# Mutations in a minibinder against a HicB-like antitoxin

The target is the HicB-like antitoxin of toxin-antitoxin system domain-containing protein from Candidatus Gottesmanbacteria.

Target sequence: MDTKIPELLYKMIIEEDEDGYFVASVPELPGCHTQGKSLKQVRSRIKEAIHLYLTVHKDYLKDKIKTPGSLVNFFGIEDIKIRYAQT

Starting minibinder: PESLTPEEKELLRRLVRHAVEAEKVVQDPGASESYREEGKLWRKLLLDLAEEAMKQSTNEEEAAELIKELMEEFSQ

Every structure and outcome described here is computed, and none is measured.

## Step 1: tyrosine 35 to glutamine, leucine 45 to threonine, glutamine 76 to asparagine

Together, these binder mutations lower predicted affinity, and the complex cannot be modelled reliably. Originally, Tyr35 lies against target Tyr21, Gln35, Gly36 and Lys37, Leu45 meets target Gly31, Cys32 and Tyr53, and terminal Gln76 has no lasting partner. Lost nonpolar surface may be responsible, but no single mutation can be blamed.

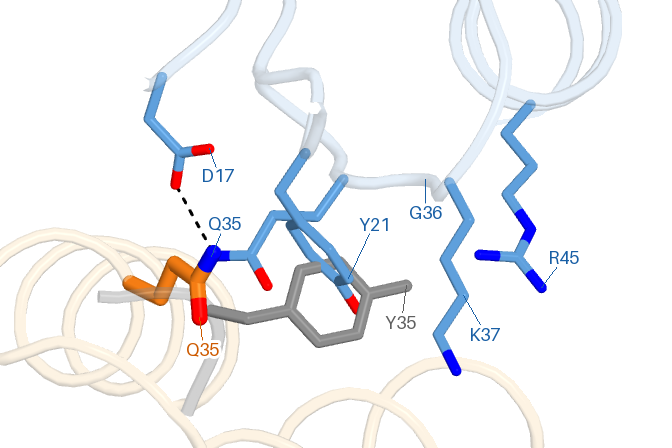
Tyrosine 35 to glutamine near target Tyr21, Gln35 and Lys37, with the old side chain gray, the new one orange and target residues blue. Here and below, any dashes link polar atoms that lie close in one sampled model; the text follows the consensus of the predictions, so the two can differ.

## Step 2: leucine 11 to histidine

The predicted effect is strongly negative. Leu11, in the binder's first helix, rests against target Thr55 and Val56. A polar ring probably suits their methyl groups poorly, although the variant's placement is too uncertain to confirm this.

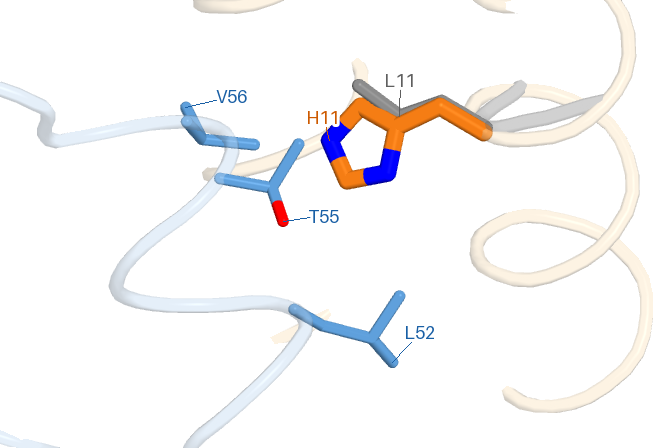
Leucine 11 to histidine, overlaid on the earlier design's pose, beside target Leu52, Thr55 and Val56.

## Step 3: glutamate 38 to glycine

Predicted affinity is higher, and this variant becomes the working design. Glu38, in the binder's second helix, lies against Val23 on a target strand, whereas glycine only grazes target Gln35. Removing a charge from beside a nonpolar residue may outweigh the contacts lost, which include binder Ser32 with target Tyr21 and binder Trp42 with target His33.

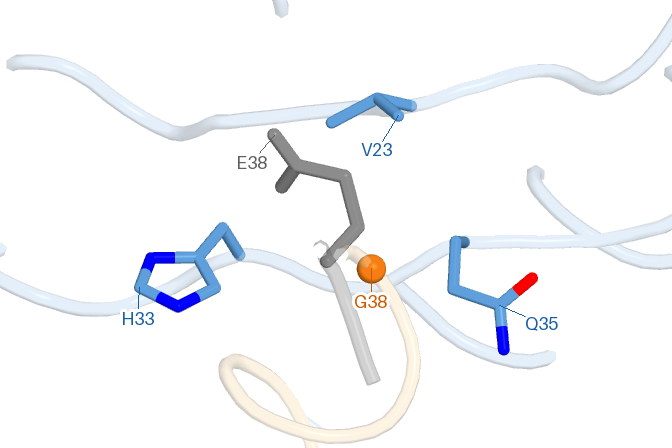
Glutamate 38 to glycine, with target Val23, His33 and Gln35.

## Step 4: leucine 41 to arginine

Predicted affinity is essentially unchanged, so leucine stays. Both residues lean on target His33 and share a backbone hydrogen bond with it. Arginine's long hydrocarbon stem can apparently stand in for leucine.

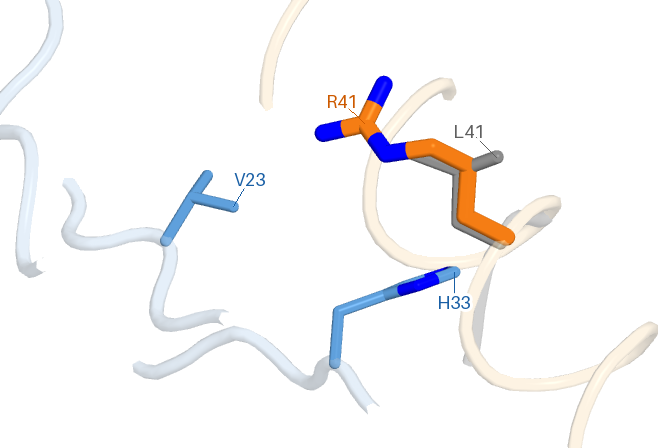
Leucine 41 to arginine, with target Val23 and His33.

## Step 5: glycine 39 to tyrosine

This mutation is expected to hurt badly and leaves no dependable model of the complex. Binder Gly39 brushes target Gln35, suggesting that the second helix passes too close there to admit an aromatic ring.

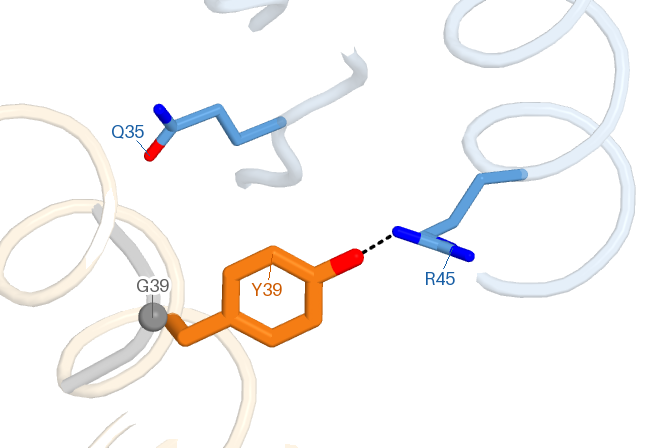
Glycine 39 to tyrosine, with target Gln35 and Arg45.

## Step 6: leucine 49 to proline

Predicted affinity falls sharply, and the binder's position becomes uncertain. Binder Leu49 sits against Leu52, Tyr53 and Val56, a hydrophobic patch on a target helix. Proline has less reach and lacks the amide hydrogen that a helix needs, so it may disturb both contact and fold.

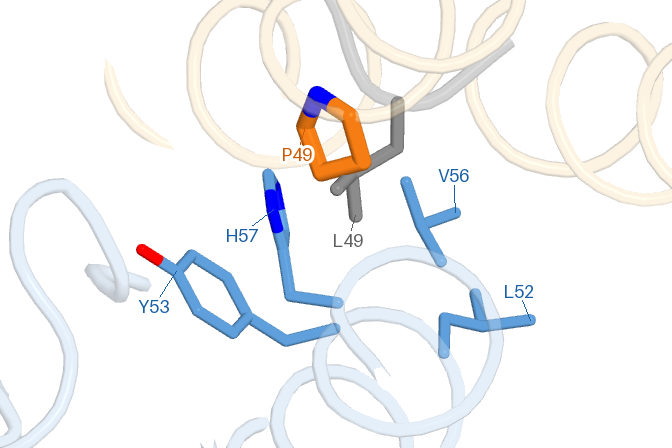
Leucine 49 to proline, with target Leu52, Tyr53, Val56 and His57.

## Step 7: leucine 49 to valine

Here too the predicted effect is strongly negative, with no reliable binding arrangement. Valine is hydrophobic, but it is shorter than leucine and branches close to the backbone, which helices disfavor. The patch around target Tyr53 appears to require a particular shape as well as nonpolar character.

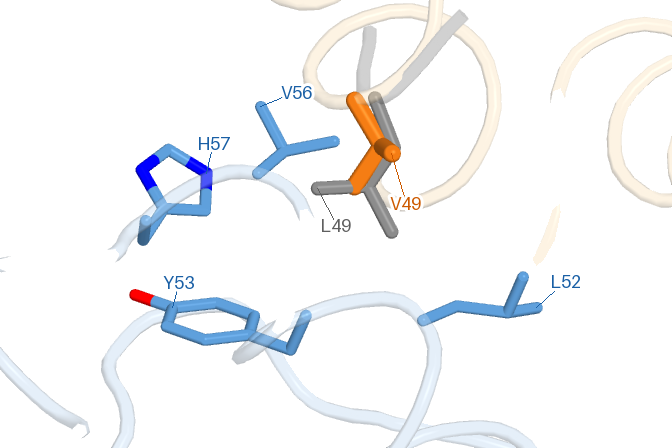
Leucine 49 to valine, with target Leu52, Tyr53, Val56 and His57.

## Step 8: alanine 53 to proline

Predicted affinity is much lower, and the complex is again poorly defined. Binder Ala53 makes only glancing contact with target Val56, so the likelier cause is distortion of the second helix, which also carries Leu49.

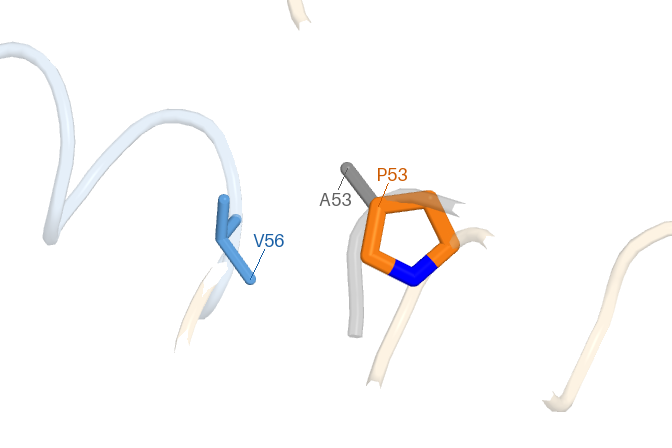
Alanine 53 to proline, beside target Val56.

## Step 9: tyrosine 35 to serine

The mutation is expected to hurt. Serine keeps contact with target Tyr21, hydrogen-bonds to target Asp17 and Asp19, and has a backbone bond with target Gln35, but gives up tyrosine's coverage of Gln35, Gly36 and Lys37. Binder Ser34 also loses its bond to Asp17, while binder Ser32, Gly39 and Trp42 gain contacts. These additions seem unable to replace the broad ring.

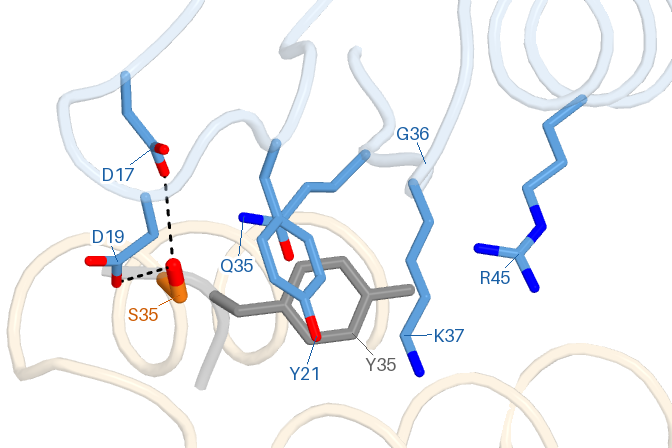
Tyrosine 35 to serine, with target Asp17, Asp19, Tyr21, Gln35, Gly36 and Lys37.

## Step 10: tyrosine 35 to histidine

Predicted affinity is lower with histidine as well. The smaller ring touches and hydrogen-bonds to target Tyr21, but loses Gln35, Gly36 and Lys37. Tyrosine's reach therefore seems to matter more than aromaticity alone, and the working design keeps it.

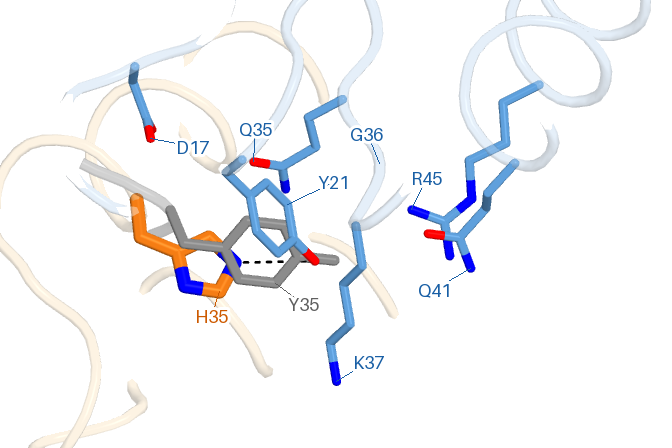
Tyrosine 35 to histidine, with target Tyr21, Gln35, Gly36 and Lys37.

## Step 11: glycine 39 to phenylalanine, leucine 45 to glutamate, leucine 49 to tyrosine

The combined predicted effect is strongly negative, and no trustworthy complex emerges. Phenylalanine may crowd target Gln35, glutamate puts a charge where leucine meets target Cys32 and Tyr53, and tyrosine may overfill the patch that holds binder Leu49. Their contributions cannot be separated.

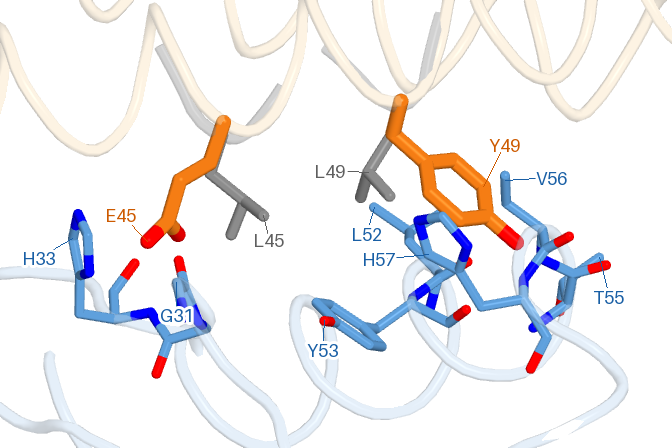
Leucine 49 to tyrosine and leucine 45 to glutamate, overlaid on the earlier design's pose, with target Cys32, Leu52, Tyr53 and Val56.

## Step 12: tryptophan 42 to arginine

This mutation is expected to help, and it joins the working design. Trp42 contacts target Thr34 and Ala49, whereas arginine hydrogen-bonds to Thr34 and lies against target Arg45, despite their like charges. Binder Glu21 gains a salt bridge to Arg45, and binder Tyr35 a backbone bond with target Gln35. The nearby glutamate plausibly offsets the repulsion between the arginines.

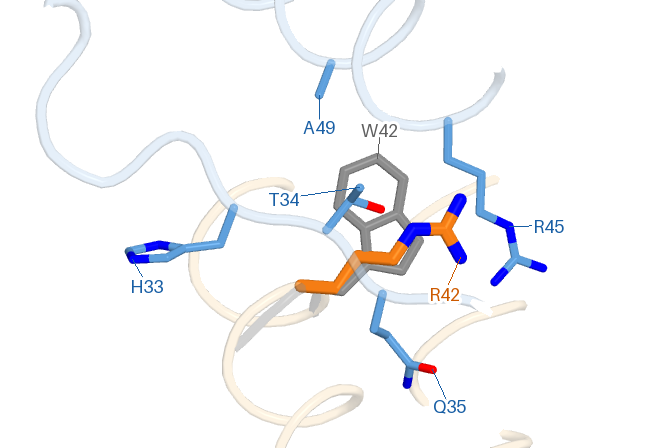
Tryptophan 42 to arginine, with target His33, Thr34, Arg45 and Ala49.

## Step 13: histidine 18 to asparagine, glycine 39 to alanine, leucine 45 to glycine

Predicted affinity rises, and all three mutations are carried forward. In the first helix, His18's hydrogen bond to target Glu48 gives way to light contact between asparagine and target Glu48 and Leu52. Ala39 skims target Gln35 as glycine does, while Gly45 gives up target Cys32 and Tyr53 and just reaches Gly31. Binder Ser32 gains a hydrogen bond to target Asp19, and binder Ser34 loses one to Asp17.

These mostly reduced contacts do not explain the gain. Alanine may steady the helix, but no mutation can be credited individually.

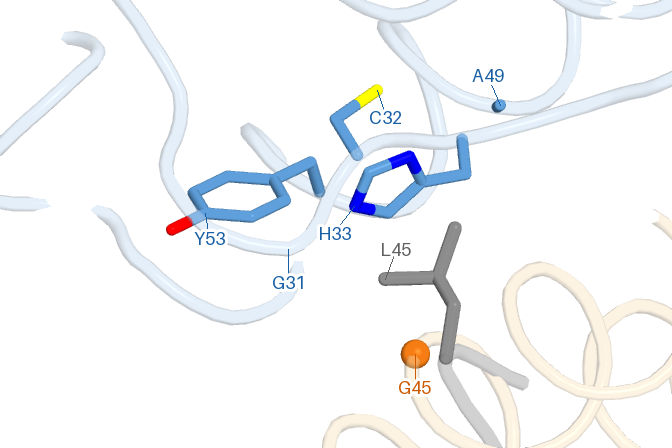
Leucine 45 to glycine, with target Gly31, Cys32 and Tyr53.

## Step 14: leucine 41 to arginine

In this newer background the predicted effect is again neutral, and leucine remains. Either side chain rests on target His33, and binder Tyr35 loses contact with target Lys37 at no evident cost.

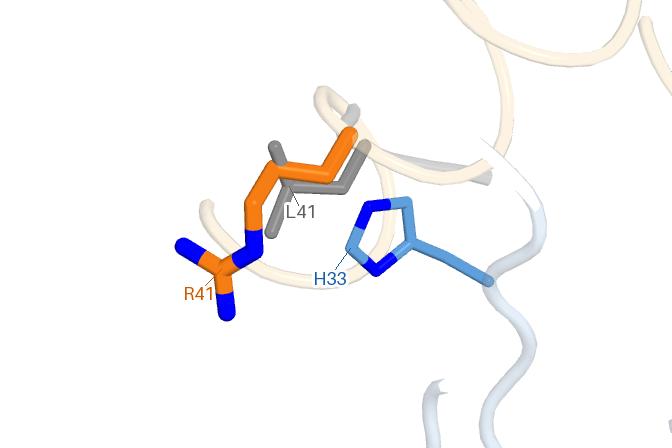
Leucine 41 to arginine, beside target His33.

## Step 15: asparagine 18 to glycine

Predicted affinity drops, so asparagine is retained. Glycine loses the light contact with target Glu48 and Leu52. Binder Glu21 loses its bridge to target Arg45, binder Tyr35 leaves target Lys37, and binder Ser32 switches from target Asp19 to Asp17. Such scattered changes suggest that glycine loosens the first helix or shifts the binder.

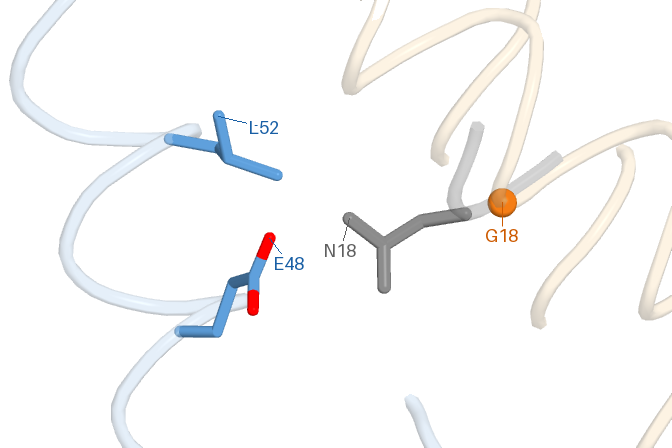
Asparagine 18 to glycine, with target Glu48 and Leu52.

## Step 16: arginine 42 to tryptophan

Restoring tryptophan is expected to hurt greatly. The ring touches target His33, Thr34, Gln35 and Ala49, and binder Ser34 regains its bond to target Asp17. However, arginine's hydrogen bond to Thr34 disappears, as does the bridge between binder Glu21 and target Arg45. With step 12, this suggests that the polar network is worth more here than broad aromatic contact.

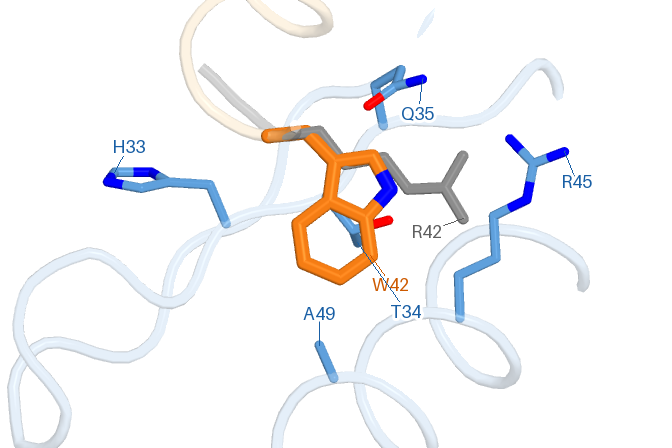
Arginine 42 to tryptophan, with target His33, Thr34, Gln35, Arg45 and Ala49.

## The final design and the target's preferences

The best design is the one from step 13, carrying Asn18, Gly38, Ala39, Arg42 and Gly45. Its predicted affinity is much higher than that of the start, and its interface is modelled with confidence.

Final sequence: PESLTPEEKELLRRLVRNAVEAEKVVQDPGASESYREGAKLRRKGLLDLAEEAMKQSTNEEEAAELIKELMEEFSQ

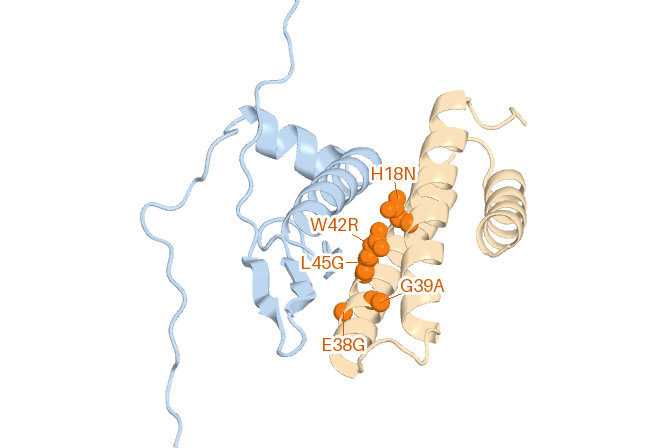
The final complex, with the target pale blue, the binder pale orange and side chains that differ from the start as orange spheres.

Against the target's Leu52, Tyr53, Thr55 and Val56, the predictions favor leucine at binder positions 11 and 49. Binder Arg14, Leu15, Glu52 and Gln56 also engage this helix, with Arg14 bridging to target Glu48, but their importance is untested.

Near the target's strands, the predictions favor tyrosine at 35 to span Tyr21 and Gln35 through Lys37, glycine over glutamate at 38, and a small residue at 39. Arginine is preferred at 42, where it bonds to target Thr34 while binder Glu21 pairs with target Arg45. Position 41 accepts leucine or arginine. Asn18 and Gly45 belong to a favorable combination, without separate evidence that either beats the original residue.

The predictions disfavor histidine at 11, glycine at 18, serine or histidine at 35, bulky rings at 39, tryptophan at 42, valine at 49, and proline at 49 or 53 in the second helix.